# Side-chain changes in a minibinder for a YlxR domain protein

A lone histidine sits among the lysines and arginines of the site considered here, a positively charged patch on a YlxR domain-containing protein from Thermodesulfobacteriota. The binder is a helical minibinder of 72 residues. All structures and effects on binding described here are computed, not measured.

Target sequence: MPKKGHVPERTCIVCKRKMPKKDLLRFCIKENKIVLDKLQKEGGRGAYFCWGCLPKIKNLKVKRKLFHSLRIKNNEVEINYEEQ

Starting binder: SFDDPEEIYDYAIDLYLDVEERANAEVKRLFSMLNKLKDMAERGEGDEDDIMAKMEAIYDRFVKAVEEVKNQ

Co-folded model of the target and the binder:
């Protein structure tokens, strides 16, 4: 848990920059799908992208890193990274 | 130097992806150990400084194992 006055930070999985969690896009696993957690309220493992790196989510190597970050086997999970 | 378990695991993923299809049993075992320790840290299980020390030691071995595969 964050300490009083401390802002939680996370690392963008593409560029490796650390920044406040609130400034990053969070993806997580929900109902066997990778979804954009807009409010950052979902439990479980998350993977974070800075806004500048989001377009790289379509790159195969980045997708594979995303899967490993979320502990997912590649061929079993749909990715919903388009707005629904 | 790493700041937290998440950072160590993130770098480990990058190394693992370099050899993924060619990863041998040693590489896979060390990666699994890093995965488990990162999960423990996320759940707040155990002392984070102790987890960091263990992950750094395992990471050093992991780097060497990956480099050995890449030099085949």
């Amino acid at each position: 848990m964050p300490k009083k006055g401390h802002v939680p930070e996370r690392t963008c999985i593409v560029c490796k920059r650390k920044m406040p969690k609130k400034d990053l896009l969070r993806f997580c696993i929900k109902e066997n799908k990778i979804v954009l957690d807009k409010l950052q309220k979902e439990g479980g493992r998350g993977a974070y992208f800075c806004w500048g790196c989001l377009p790289k989510i379509k790159n195969l190597k980045v997708k594979r890193k995303l899967f490993h970050s979320l502990r997912i086997k590649n061929n079993e999970v749909e990715i919903n990274y388009e707005e629904q | 130097s790493f700041d937290d378990p998440e950072e160590i695991y993130d770098y480990a993923i990058d190394l693992y992806l370099d050899v993924e299809e060619r990863a041998n049993a040693e590489v896979k075992r060390l990666f699994s150990m890093l995965n488990k320790l990162k999960d423990m840290a996320e759940r707040g299980e155990g002392d984070e400084d102790d987890i960091m020390a263990k992950m750094e030691a395992i990471y050093d071995r992991f780097v060497k194992a990956v480099e050995e595969v890449k030099n085949q």

That histidine is target H68. In the starting model, the binder's first helix lies against it and extends past target K16, K61 and K65. The second helix faces target R45 and R71, and the opening loop reaches target K18. Each design is made from, and compared with, the best one so far, called the parent. Residues belong to the binder unless marked as the target's.

1. Y16T+D39E is predicted to bind worse. In the parent, Y16 on the first helix rests against target H68, while D39 on the second forms salt bridges with target R45 and R71. Threonine removes the aromatic ring, and glutamate moves the charge farther out. The variant cannot be placed reliably on the target, and either change could be responsible.

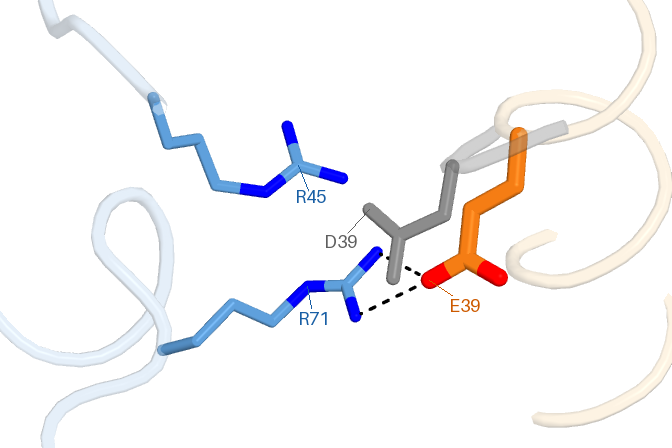
D39E beside target R45 and R71, with the old side chain in gray, the new one in orange and target residues in blue. Throughout, dashed lines are the polar contacts of just the one model drawn; the description keeps to bonds found in a majority of the models.

2. E6L+D14H is expected to reduce affinity. Both positions are on the first helix, where E6 only grazes target R10 and T11 but D14 pairs with target K16 and K65. Losing the acid between those lysines is the likelier cost, though the changes come together and yield no dependable model of the complex.

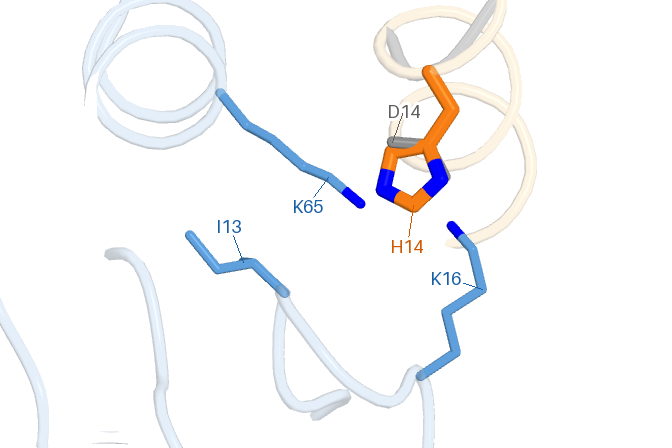
D14H, overlaid on the parent's pose, with target I13, K16 and K65.

3. E7I leaves predicted binding about the same. This first-helix position trades a salt bridge with target K18 for packing against target K16. D3 also loses its bridge to target K18, while L17 gains contact with target R64. The gains and losses may cancel, and the change is not kept.

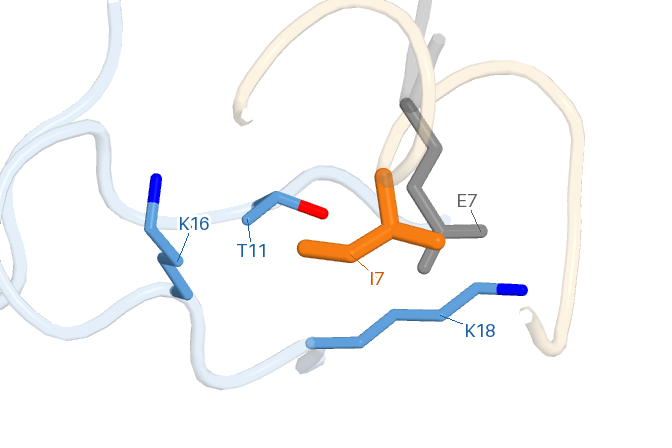
E7I with target T11, K16 and K18.

4. With D14W, the binder is predicted to bind worse. A bulky, neutral ring replaces the carboxylate that bridges target K16 and K65, and no convincing binding arrangement emerges. Because this change stands alone, it points directly to position 14, although lost charge and added bulk cannot be separated.

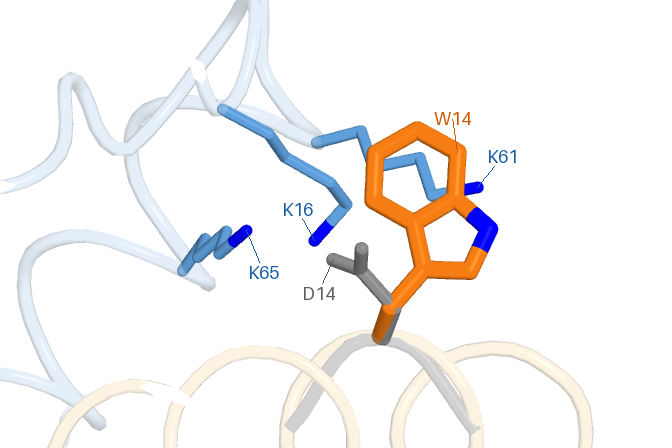
D14W, superimposed on the parent's pose, near target K16, K61 and K65.

5. L17Q is expected to reduce affinity. Near the end of the first helix, L17 nestles against target K61, K65 and H68. Lysines have hydrocarbon stems beneath their charged tips, and a polar amide probably suits those stems less well than leucine does. The variant's own placement is uncertain.

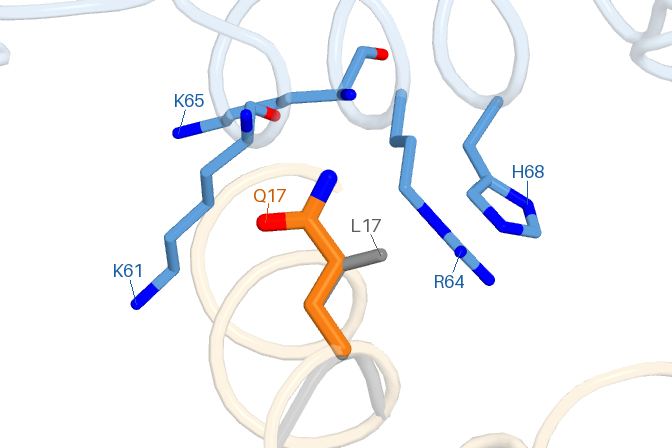
L17Q, laid over the parent's pose, with target K61, R64, K65 and H68.

6. L17N is predicted to bind worse. Asparagine brings a shorter amide to the spot where leucine meets target K61, K65 and H68, and again the binder finds no reliable position. With amides of both lengths faring poorly, polarity looks like the shared problem.

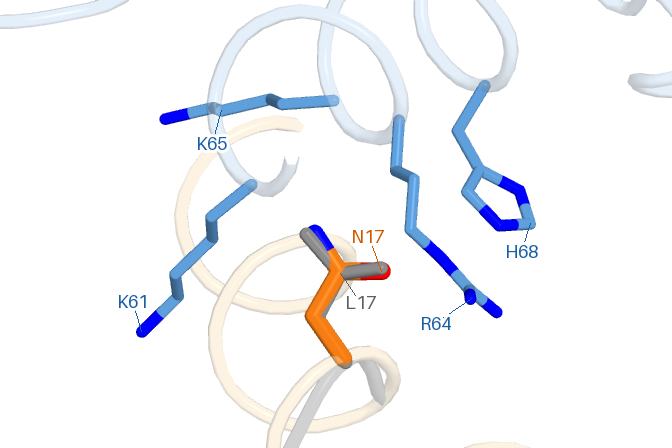
L17N, overlaid on the parent's pose, among target K61, R64, K65 and H68.

7. D3E makes little difference to predicted affinity. The longer acid in the opening loop keeps the salt bridge with target K18. Elsewhere, E7 loses its bridge to that lysine and L17 picks up contact with target R64. The loop seems to accommodate either length, and the parent stays.

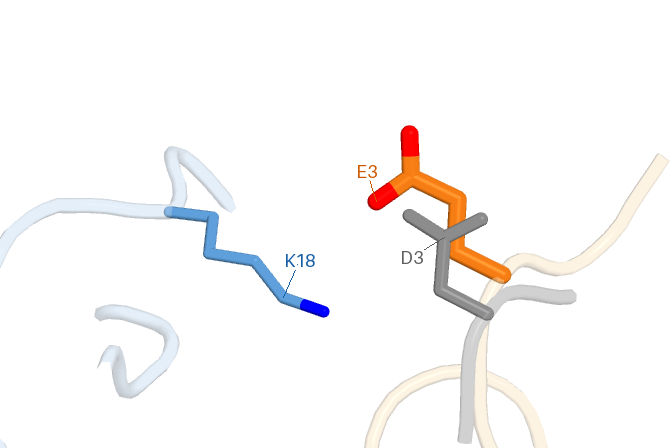
D3E next to target K18.

8. For E21K+F31V, the prediction is worse binding. E21, in the loop between the helices, has no consistent partner on the target, and F31 on the second helix only brushes target H68. These contacts do not explain the result, and the variant has no trustworthy pose. Added positive charge near a basic target, or poorer packing within the binder, might contribute.

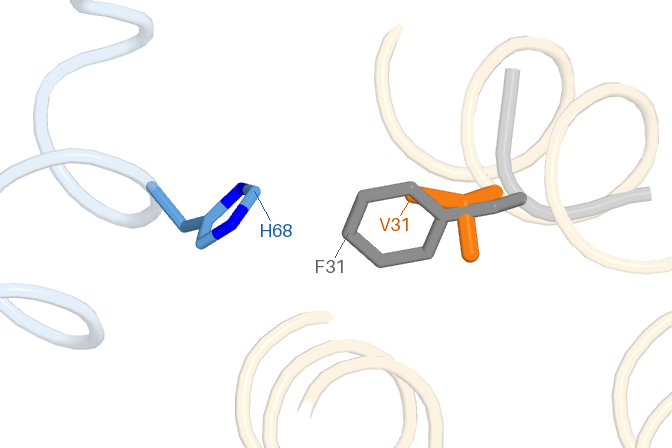
F31V, superimposed on the parent's pose, beside target H68.

9. D3F is predicted to bind about as well as the parent. Phenylalanine lies against target K18 where aspartate formed a salt bridge with it. Together with D3E, this suggests that position 3 is tolerant and its charge dispensable. The starting binder remains the parent.

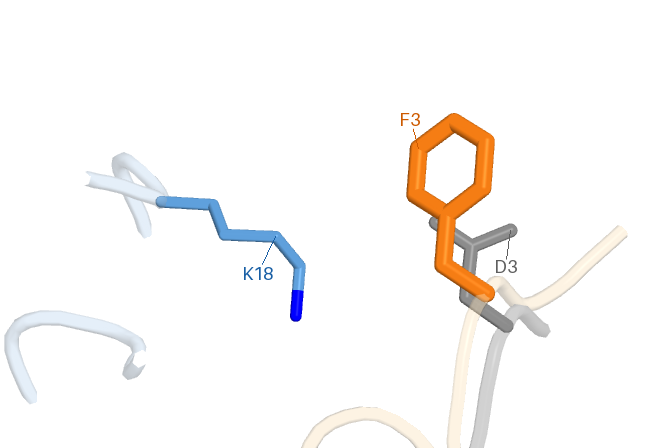
D3F alongside target K18.

10. L17V is expected to enhance affinity. Valine keeps leucine's packing against target K61 and K65 but touches target R64 in place of H68. Elsewhere, D10 gains a backbone hydrogen bond with target K16, D14 packs against that lysine, and E42 forms a salt bridge with target R45. A smaller side chain that stays nonpolar, unlike the amides, may let the helix settle more snugly. L17V is carried forward.

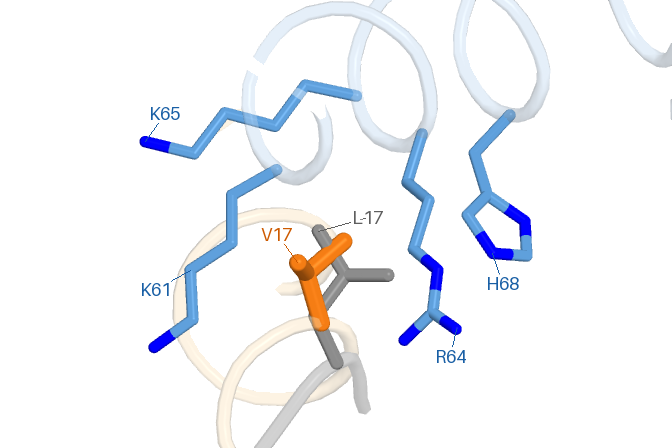
L17V with target K61, R64, K65 and H68.

11. D10L+K38A is predicted to bind far better. On the first helix, position 10 exchanges its backbone hydrogen bond with target K16 for packing against target T11, I13 and K16. On the second, alanine removes a positive charge close to target R71 and makes little contact itself. D4 gains a salt bridge with target K18 and Y9 a hydrogen bond to the backbone of target H68, while D14 stops packing against target K16 and D39 loses its bridge to target R71. Better nonpolar coverage and reduced repulsion are both plausible causes, and both changes join the parent.

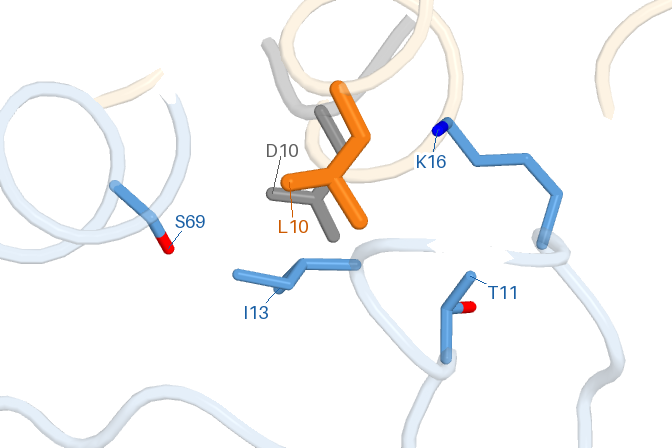
D10L with target T11, I13, K16 and S69.

12. E20Y is expected to reduce affinity sharply. From the loop after the first helix, E20 makes a salt bridge with target R64 and a hydrogen bond to target H68. Tyrosine merely leans on the arginine, and N35 also loses its backbone hydrogen bond with target R71. Packing appears to be a poor substitute for the carboxylate's polar contacts here.

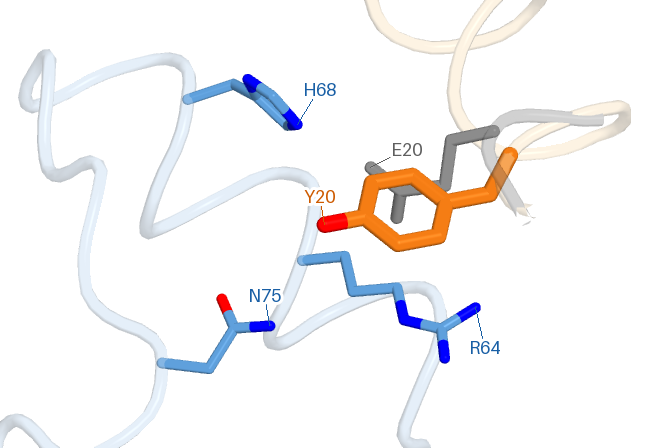
E20Y near target R64, H68 and N75.

13. The L10D+D18E design is predicted to bind worse. Restoring aspartate gives up packing against target T11, I13 and K16 for a backbone hydrogen bond with that lysine. Farther along the first helix, E18 keeps the salt bridge with target K61 and adds packing. E7 replaces D4 in bridging to target K18, E42 packs against target R45, and N35 loses its hydrogen bond with target R71. The result fits a role for leucine at 10, though D18E may contribute.

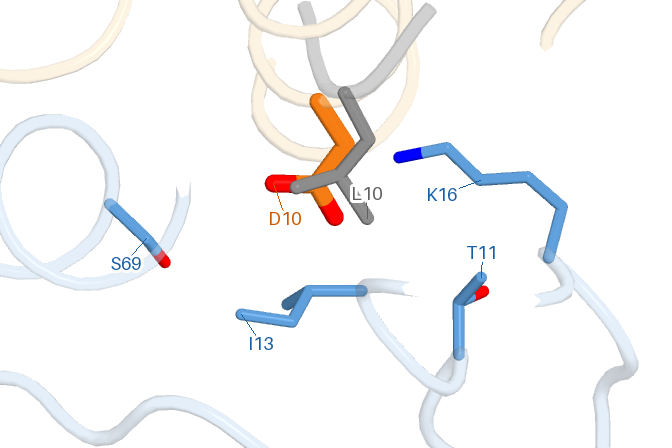
L10D beside target T11, I13, K16 and S69.

14. I13N+D14K is predicted to bind far worse. In the middle of the first helix, the binder's I13 sits against target K65, H68 and S69, while D14 bridges target K16 and K65. The changes make a nonpolar contact polar and put a positive charge between lysines. Either could be damaging, and no reliable complex is available to tell them apart.

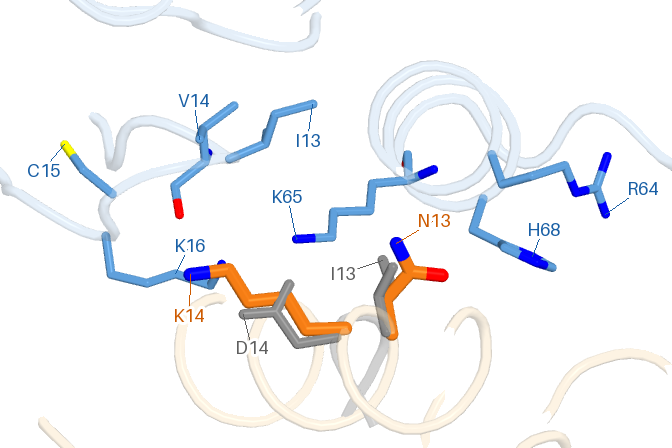
I13N+D14K, laid over the parent's pose, with target residues including K16, R64, K65 and H68.

15. Y11F has essentially no effect on expected affinity. Both rings rest against target K16 from the first helix, so the tyrosine hydroxyl seems to add little. The parent keeps Y11.

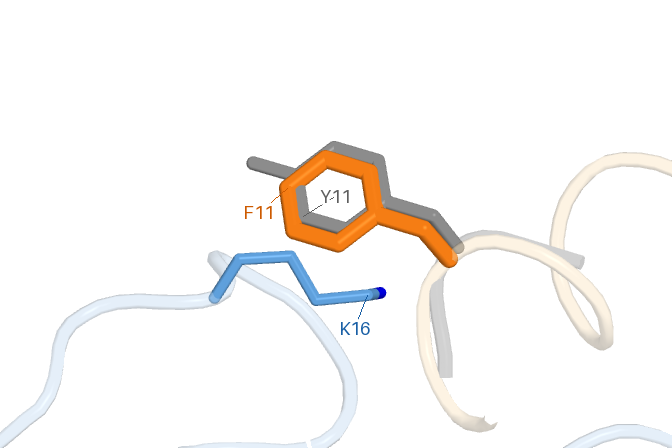
Y11F next to target K16.

16. N35M is predicted to bind better. On the second helix, asparagine's backbone hydrogen bond with target R71 gives way to methionine packing against the same arginine, and E6 and D39 gain salt bridges to it. The flexible, nonpolar side chain may hold the arginine where these acids can reach it. N35M is carried forward.

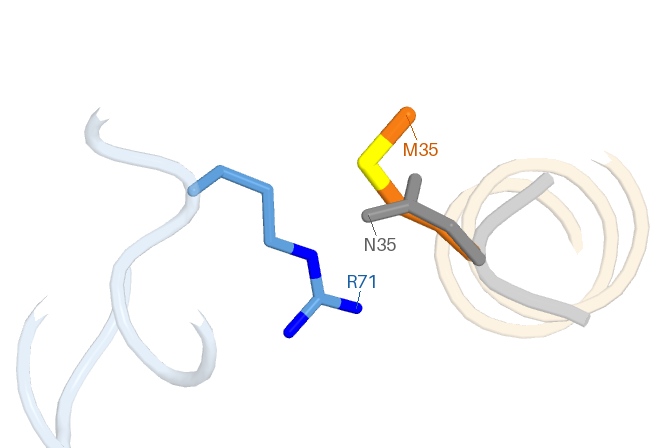
N35M alongside target R71.

17. V17D+A38W is expected to reduce affinity greatly. Aspartate forms a salt bridge with target R64 but gives up valine's packing against target K61, R64 and K65, and E20 loses its own bridge to that arginine. Tryptophan, like alanine, hardly contacts target R71, although E6 and E42 lose their bridges to it while M35 gains a backbone hydrogen bond. The earlier polar changes at 17 make V17D the natural suspect, without clearing A38W.

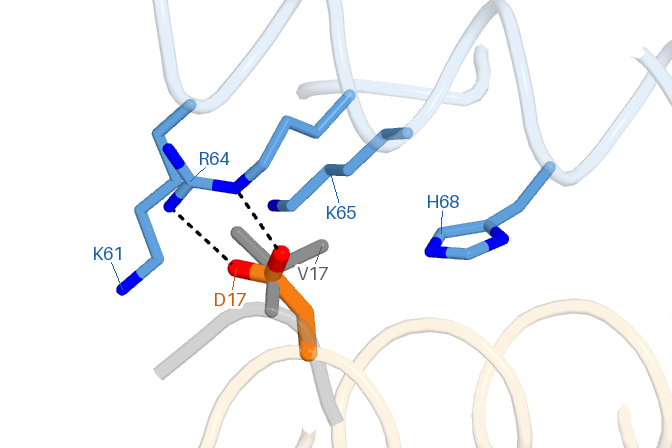
V17D among target K61, R64, K65 and H68.

18. With Y11I+E42Q, the binder is predicted to bind worse. Isoleucine still packs against target K16, but glutamine on the second helix only skims target R45, where glutamate bridged target R45 and R71. E6 also trades its bridge with target R71 for a hydrogen bond to target T11. The lost charge offers the simplest explanation, though losing the ring at 11 may matter too. Neither change is kept.

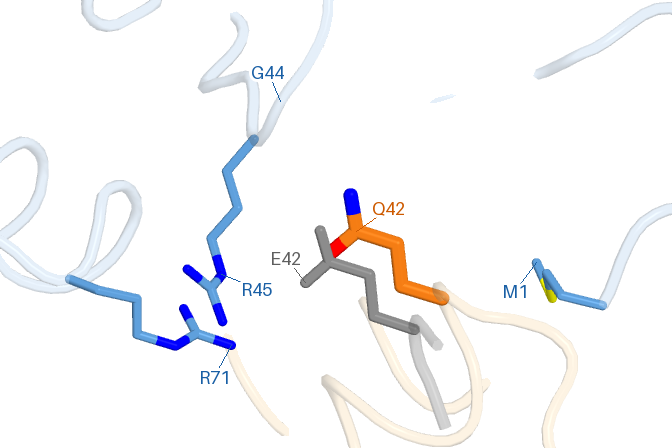
E42Q with target M1, G44, R45 and R71.

The best binder overall is design 16, which carries D10L+L17V+N35M+K38A. It is predicted to bind far better than the start, and its interface is modelled with confidence.

Final sequence: SFDDPEEIYLYAIDLYVDVEERANAEVKRLFSMLMKLADMAERGEGDEDDIMAKMEAIYDRFVKAVEEVKNQ

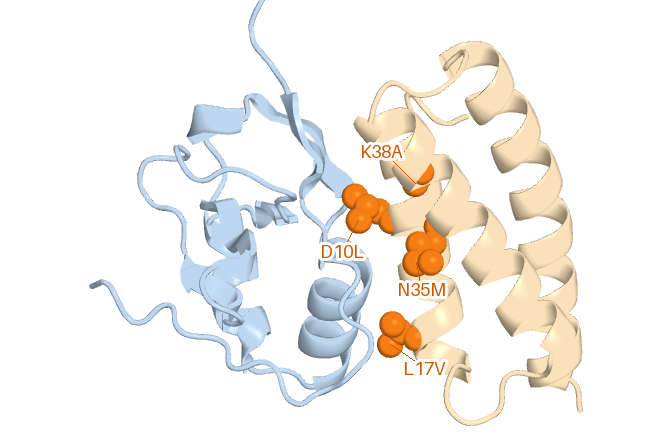
The final complex, with the target in pale blue, the binder in pale orange and side chains that differ from the start as orange spheres.

For this target, the predictions favor acids that meet the charged tips of its lysines and arginines, combined with nonpolar side chains that cover the surfaces between. On the first helix, that means leucine at 10 against target T11, I13 and K16, and a small hydrophobic residue such as valine at 17. Binder I13 and Y16 lie against target H68, though each is changed only as part of a pair. On the second helix, methionine at 35 suits target R71, and the best design has a small, neutral residue nearby at 38.

Among the acids, the clearest support is for D14, between target K16 and K65, and E20, facing target R64 and H68. D39 and E42 pair with target R45 and R71 and look worth keeping, on less direct evidence. Positions 3 and 7 tolerate the changes tried, and 11 accepts either tyrosine or phenylalanine. The predictions disfavor swapping the acids at 14 or 20 for aromatic rings and making 17 polar, and designs that add a lysine also fare poorly. Even on so positive a surface, an acid is not favored everywhere: at 10 and 17, the better designs are nonpolar.